# Designing a nanobody against a CheY-like receiver domain

The target was a CheY chemotaxis protein, or CheY-like receiver (REC) domain, from Algoriphagus.

Target sequence: MQILLIEDDLLEQARFSQTLALLHFEIIIIHAEDGQEALDILTTAKTLPNLILLDLNMPRLNGIEFLKKIRTMPNLKLIPVVVFSTSTNLSDINSCYELGIASFIQKPFDHKLYKETVKSLINYWSIRTLHTITPK

Starting nanobody, numbered sequentially along the chain: QVQLVESGGGLVQPGGSLRLSCAASGFTFSDYIMYWVRQAPGKGPEWLSHMRPDGNSKKYTDSVKGRFTISRDNAKNTLYLQMNSLKPDDTAVYYCVAFLPGIGSKIYWGQGTQVTVSS

Predicted starting complex, target first:
Amino acid sequence: MQILLIEDDLLEQARFSQTLALLHFEIIIIHAEDGQEALDILTTAKTLPNLILLDLNMPRLNGIEFLKKIRTMPNLKLIPVVVFSTSTNLSDINSCYELGIASFIQKPFDHKLYKETVKSLINYWSIRTLHTITPK
Amino acid sequence: QVQLVESGGGLVQPGGSLRLSCAASGFTFSDYIMYWVRQAPGKGPEWLSHMRPDGNSKKYTDSVKGRFTISRDNAKNTLYLQMNSLKPDDTAVYYCVAFLPGIGSKIYWGQGTQVTVSS
Repeated sequence: MQILLIEDDLLEQARFSQTLALLHFEIIIIHAEDGQEALDILTTAKTLPNLILLDLNMPRLNGIEFLKKIRTMPNLKLIPVVVFSTSTNLSDINSCYELGIASFIQKPFDHKLYKETVKSLINYWSIRTLHTITPK
Repeated sequence: QVQLVESGGGLVQPGGSLRLSCAASGFTFSDYIMYWVRQAPGKGPEWLSHMRPDGNSKKYTDSVKGRFTISRDNAKNTLYLQMNSLKPDDTAVYYCVAFLPGIGSKIYWGQGTQVTVSS
């Protein structure tokens, strides 16, 4: 399973990768620091990620702008997106769901809850069918 | 083979100073984001500071901002943490962490060095 993590905070990128290592998951993580880097990766990749984890608050091409772009791109628009963010803004949550995200998960501050949240997220997406990405 | 070896820990009185070093080998040090992480007994890891490969971008958590300084010497493959105005709450094992984000990301941990702040 391949996950694209879109996260501008390098601490949060490292924290996520370490958490996967502690949980002994065999997950390929692709990192992007902003929406533009994520688009560059997605448009040049030989294989697409099975899941996008998206932070909303980024300095360049923010998370909502990124969502809007990929939803217009035929080969990218069906990739499941889970928002994984500290944001509690209801307007942002509603906008993301209108753009077809699979789920909105608030990042826990608590270390134990963060680990359990990541575990649950990976376990769920590891058992889904690939036909969710390409419905025909 | 990748190695990260921390040194410079020890016992120090409150208000004192220590300088930690992390010697790196087995990877291209100048490509990695470097971190200092500490773990006190019975607590989860606290990510204190990090520094991008070029050395120009540094970040600190609020609990150490103004007291700790991260630096790196890419020519010597070494990361440093200068710790000033030490407090008993700074007592922990301090780890050097190397992270290469992107496709096929890699993360490496040192074995840690003990810092004890006690009167």

All structures and binding outcomes described here came from computational prediction, not from measurement.

## CDR3 and the target strand

Trial 1 combined I33L in CDR1 with G102Y and I103L in CDR3, and ranked worse than the starting design. Binder I33 had rested on target L10, the backbone of G102 had hydrogen-bonded to target H31, and I103 had grazed target I29 and I30. The variant had no reliable placement, so the cause remained unclear.

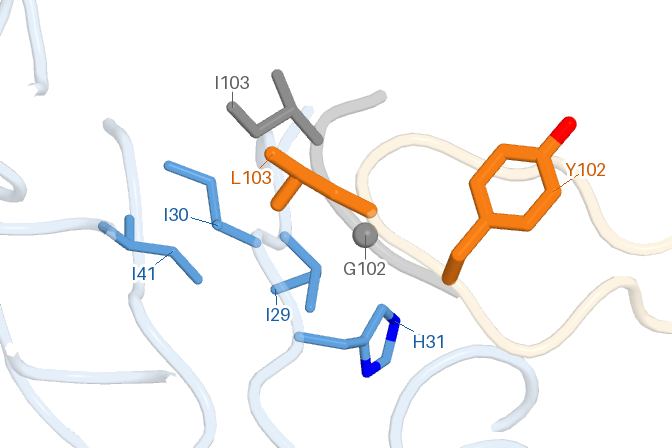
Binder I103L and G102Y are shown near target I29, I30 and H31, with old side chains gray, new ones orange and target residues blue. Only one of the repeated predictions is pictured each time, with dashes for its possible hydrogen bonds; the discussion ignores those that don't recur across predictions.

Trial 2 made G102N, G104R and S105R in CDR3, and predicted affinity decreased. Again the binder could not be placed with confidence. Binder G104 and S105 had only skimmed the target around I29. Like trial 1, this one removed glycine, whose backbone freedom may have mattered to the loop.

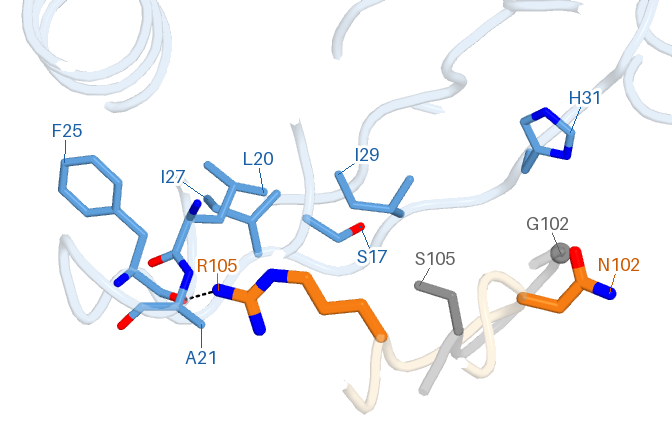
Binder S105R and G102N are shown near target S17, I27, I29 and H31.

In trial 3, G104F alone was predicted to be deleterious. The glycine had made only glancing contact with target I29, yet the variant lacked a dependable pose. The contacts did not explain this, although a bulky residue might have distorted CDR3.

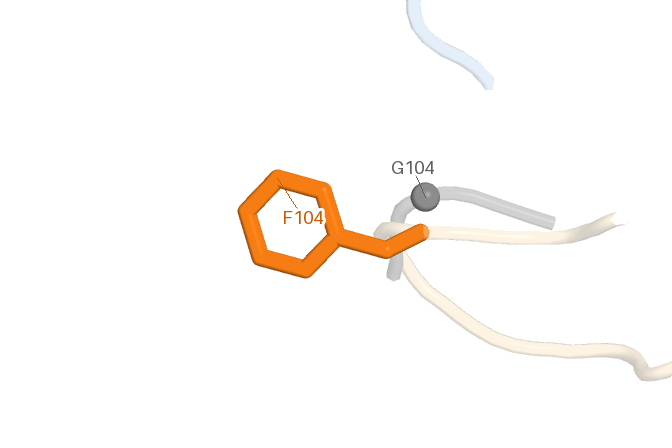
Binder G104F is overlaid on the earlier pose, with no target residue close enough to draw.

Trial 4 introduced P101R in CDR3, which was predicted to be beneficial and became the incumbent, the design to beat. Proline had simply leaned on target H31. Arginine kept that contact, hydrogen-bonded to target Q13 and the H31 backbone, and formed salt bridges with target E33 and E37. Its long, positive side chain evidently suited this acidic patch.

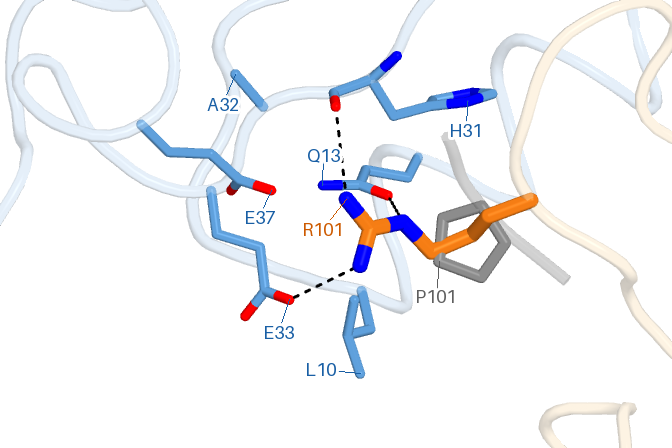
Binder P101R is shown with target Q13, H31, E33 and E37.

Trial 5 tested F99Y in CDR3 and ranked worse than the incumbent. Phenylalanine had lain against Q13, A14 and S17 of the target helix and H31 of the strand. Tyrosine kept the helix contacts and hydrogen-bonded to S17 and H31, but no longer packed against H31. The new bonds may not have repaid the lost packing and the cost of burying a hydroxyl.

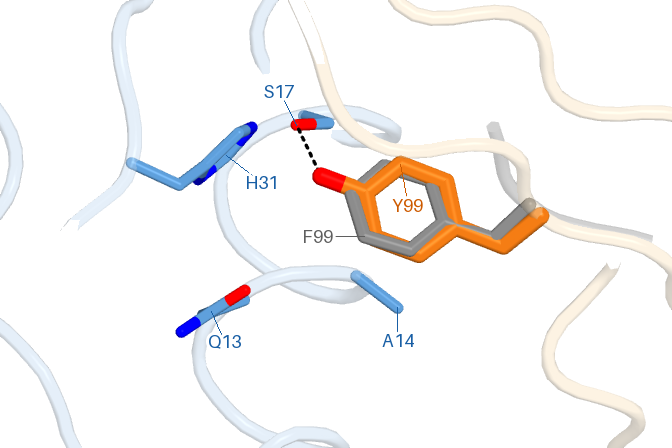
Binder F99Y is shown with target Q13, A14, S17 and H31.

L100K, the CDR3 replacement of trial 6, was predicted to be neutral and was not kept. Neither leucine nor lysine made persistent contact with the target, which probably explains the indifference.

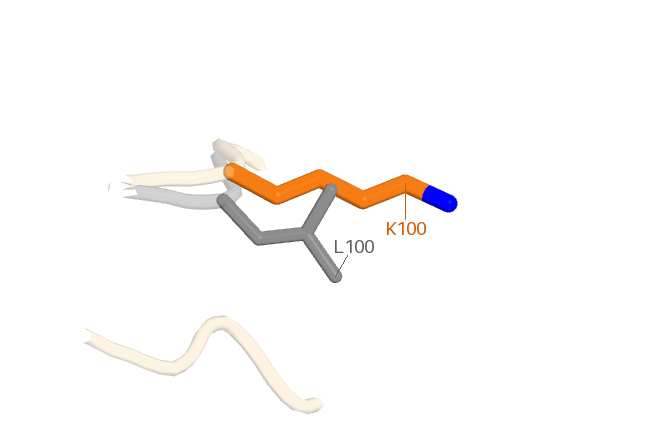
Binder L100K is shown, with no target residue near enough to appear.

## CDR2, CDR3 and the target helix

Trial 7 joined H50G and R52K in CDR2 with G102D and G104S in CDR3. Predicted affinity increased greatly, and this variant became the incumbent. Binder K52 preserved the arginine's contact with target L10 and its salt bridge to target E33. G50 largely gave up the histidine's contact with L10, while D102 and S104 hardly engaged the target.

Elsewhere, binder Y35 reached target L11, W47 reached target R15 and K59 reached target D9, while binder I33 lost its hold on L10. Removing the histidine may have let the helix settle differently, but no single replacement could be credited. Glycine was clearly not essential at 102 or 104.

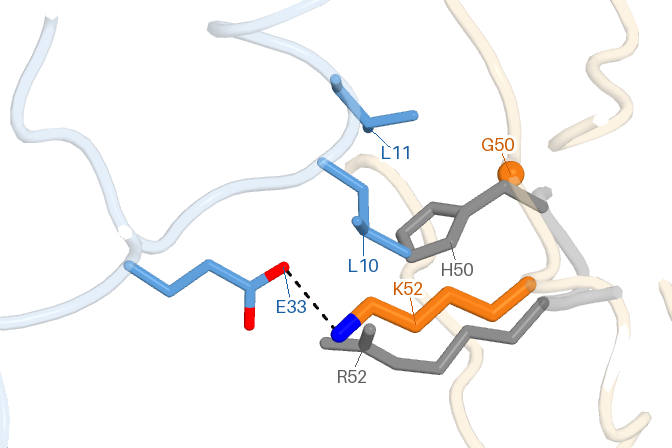
Binder R52K and H50G are shown with target L10, L11 and E33.

Trial 8 brought I33V in CDR1 together with F99R and I107L in CDR3, ranked better, and was carried forward. Binder V33 remained marginal to target L10, and L107 covered target S17 and Q18 as isoleucine had. R99 traded the ring's packing on target A14 and S17 for hydrogen bonds to target Q13 and H31, while still lying against H31.

The backbones of binder D102 and S104 now paired with those of target H31 and I29, respectively, and S104 made a further hydrogen bond to H31. This pairing plausibly outweighed the loss of the bond from binder R101 to target Q13 and of framework contacts from P45 and W47.

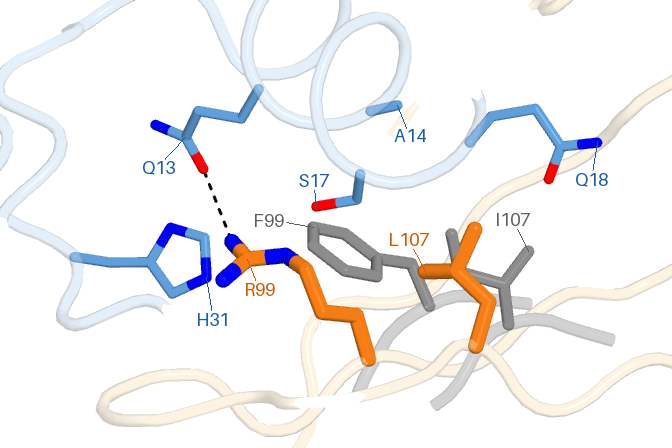
Binder F99R and I107L are shown with target Q13, A14, S17, Q18 and H31.

Trial 9 made V33I and Y35F in CDR1 and R99Q in CDR3, and was predicted to be strongly deleterious. Binder I33 regained contact with target L10. F35 retained the ring's packing on target L10, L11 and A14 but, lacking a hydroxyl, lost the hydrogen bond to the L10 backbone. Q99 bonded to target Q13 and S17 but released H31, and the strand pairing disappeared. Either loss could have been responsible.

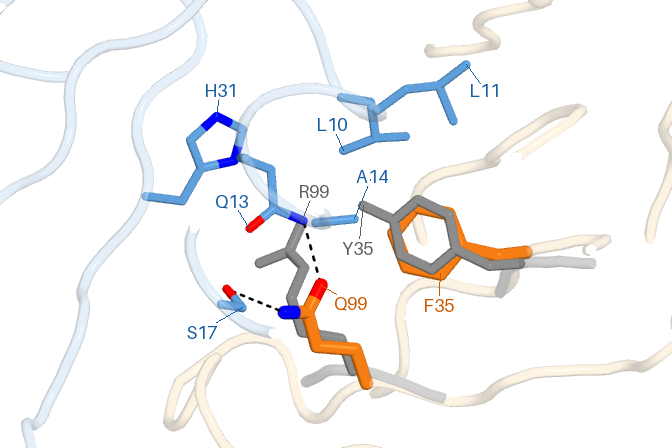
Binder Y35F and R99Q are shown with target L10, L11, Q13, A14, S17 and H31.

Trial 10 restored the original CDR3 proline with R101P and ranked far worse. In this incumbent, R101 only brushed target H31, as did the proline, so direct contacts could not account for the drop. Binder W109 gained contact with target Q18, but S104 lost its additional hydrogen bond to H31. Rigid proline may have constrained the loop unfavorably.

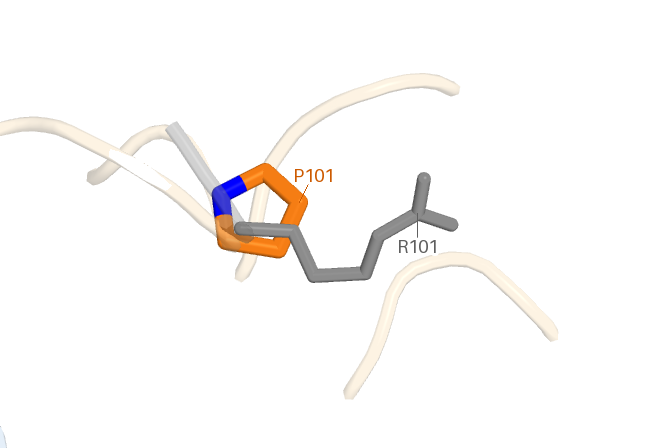
Binder R101P is shown, with no target residue within drawing range.

## The surface around target D9 and L10

In trial 11, Y35F in CDR1, G50D in CDR2 and I103V in CDR3 sharply decreased predicted affinity. The hydrogen bond from binder position 35 to the target L10 backbone vanished again. D50 pressed against target L10 and L11 but brought a negative charge close to target D9, and binder K59 lost contact with L11. V103, like isoleucine, only skirted the strand. Charge repulsion and the missing hydroxyl were both plausible causes.

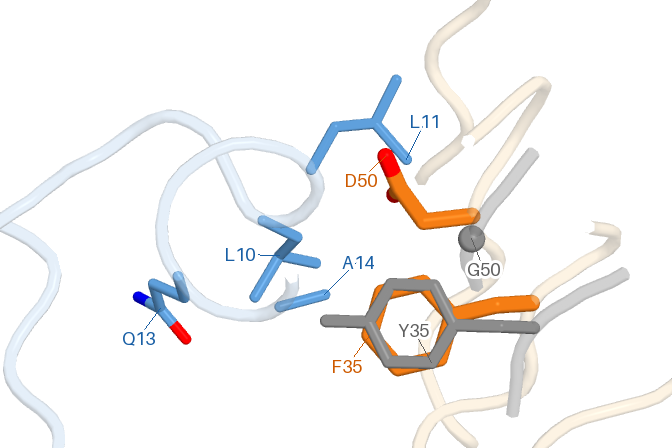
Binder Y35F and G50D are shown with target L10, L11, Q13 and A14.

Trial 12 combined K59S in CDR2 with I103V and S104R in CDR3, and was predicted to be very harmful. Binder K59 had lain against target L11 and formed a salt bridge with target D9, while S104 had paired with the strand. The binder now adopted another pose, with S59 at target F109 and H111, and V103 and R104 near target N57. Altering anchors on both sides of the site may have undermined the earlier arrangement.

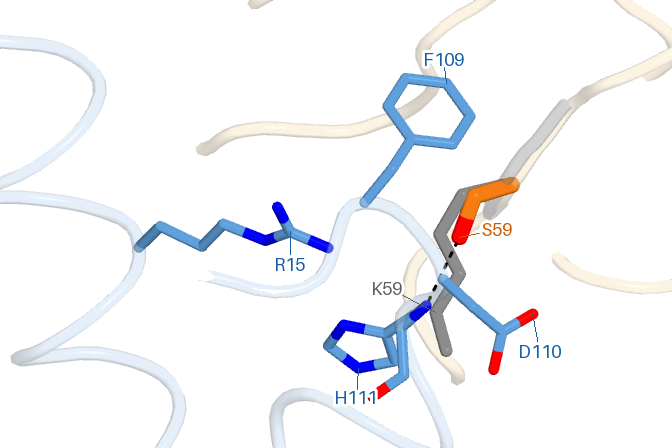
Binder K59S is shown by target R15, F109, D110 and H111, with the old binder overlaid on the new pose.

## The CDR loops across helix and strand

Trial 13 changed only one CDR3 residue, through R99N, and ranked far worse. Asparagine scarcely reached target H31 and lost the arginine's hydrogen bonds to it and to target Q13. Binder D102 and S104 also lost their strand pairing, and new contacts from V33 to target L10 and W109 to target Q18 did not compensate. This suggested that R99 both bridged helix and strand and held CDR3 in register.

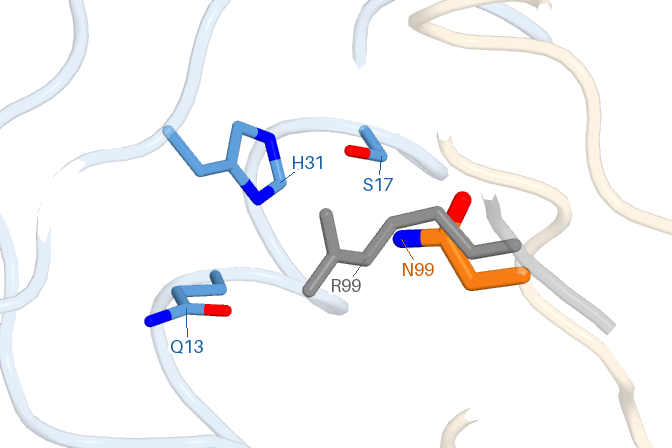
Binder R99N is shown with target Q13, S17 and H31.

Trial 14 made G50D and S57D in CDR2 and S105N and L107K in CDR3, with a large fall in predicted affinity. No credible pose emerged. Binder S57 and S105 had been peripheral, whereas L107 had covered target S17 and Q18. Charging that position, or adding acids near target D9, might have been costly, but the effects could not be separated.

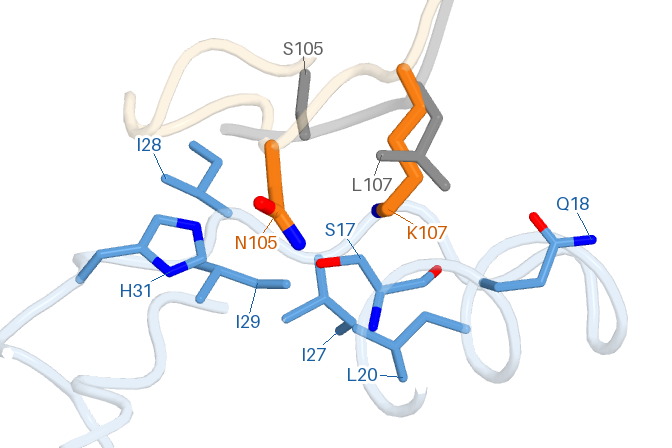
Binder L107K and S105N are overlaid on the earlier pose, near target S17, Q18, I27 and I29.

Trial 15, comprising Y35N in CDR1 and S57G and K59Q in CDR2, was predicted to be highly deleterious. The pose changed. Of the tyrosine's target partners, binder N35 kept only L11. Q59 left target D9 for F109, D110 and H111, and G57 grazed F109. Both variants lacking K59 had thus shifted, suggesting that its salt bridge helped orient the binder, though neither isolated it.

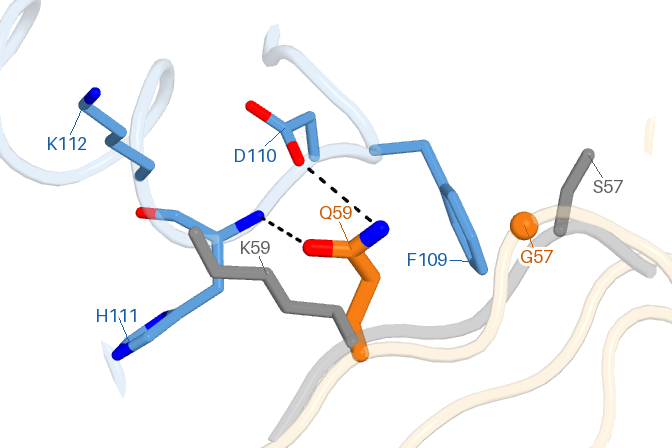
Binder K59Q and S57G are shown by target F109, D110 and H111, with the old binder overlaid on the new pose.

Trial 16 placed R99S, D102L and S105L in CDR3 and ranked far worse. Binder S99 and L102 had no lasting target contact, the strand pairing was lost, and Y35 no longer bonded to the target L10 backbone. L105 met target S17 and the framework gained contacts, apparently to little benefit. As with glutamine and asparagine, a shorter residue at 99 coincided with CDR3 releasing the strand.

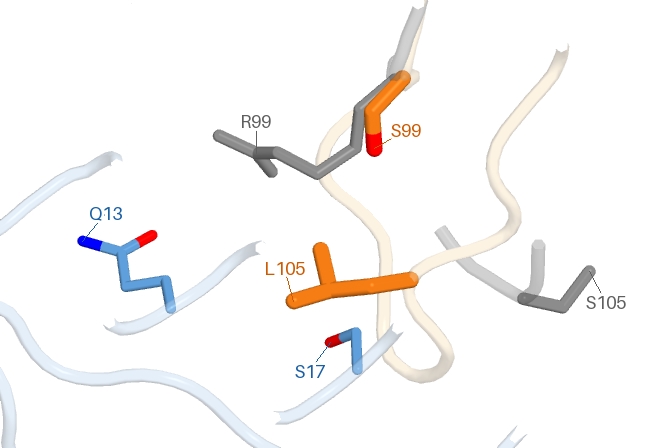
Binder S105L and R99S are shown by target Q13 and S17, with the old binder overlaid on the new pose.

Trial 17 paired S57I in CDR2 with L100F and I103E in CDR3, and was predicted to be harmful. Binder I57 and F100 stayed at the margins of the interface. E103 lay against target I28, where isoleucine had loosely skirted the strand. A carboxylate beside a hydrophobic side chain may have been unfavorable, but the contacts gave no firm explanation.

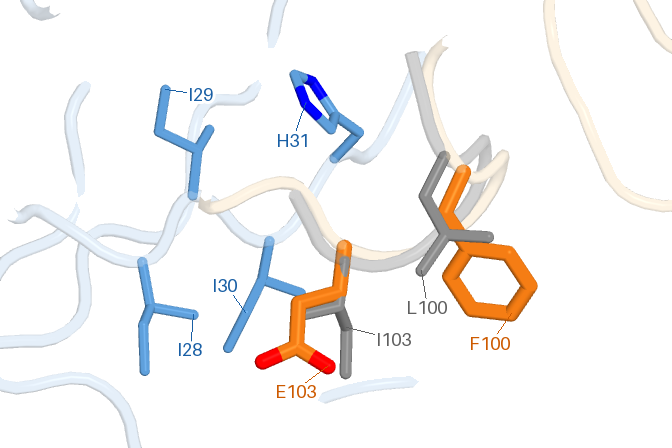
Binder I103E and L100F are shown with target I28, I29, I30 and H31.

## The whole interface

The best design was that of trial 8, carrying I33V, H50G, R52K, F99R, P101R, G102D, G104S and I107L. It ranked far better than the starting nanobody, and its interface was predicted with confidence.

Final sequence: QVQLVESGGGLVQPGGSLRLSCAASGFTFSDYVMYWVRQAPGKGPEWLSGMKPDGNSKKYTDSVKGRFTISRDNAKNTLYLQMNSLKPDDTAVYYCVARLRDISSKLYWGQGTQVTVSS

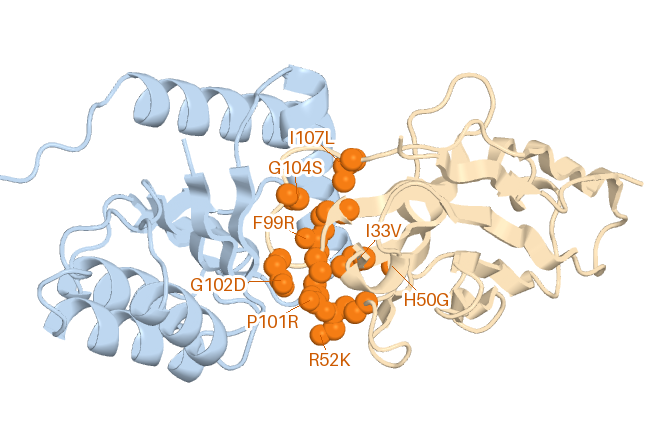
The final complex is shown with the target pale blue, the binder pale orange and the changed side chains as orange spheres.

The predictions favored a binder that gripped both the target helix and the neighboring strand. On the helix, binder Y35 supplied a ring for target L10, L11 and A14 and a hydroxyl for the L10 backbone. Hydrophobic W47 and L107 covered target A14, S17 and Q18. Positive side chains at binder 52 and 59 met target E33 and D9, with glycine at 50 leaving room near L10.

At the strand, the predictions favored arginine at binder 99, spanning target Q13 and H31, and backbone pairing from D102 and S104 to target H31 and I29. Arginine was preferred to proline at 101, even when it made little direct contact. The features to avoid were shorter polar residues at 99 and a bulky residue at 104. Evidence from combined replacements also argued against an acid at 50, removal of the Y35 hydroxyl and loss of the K59 charge.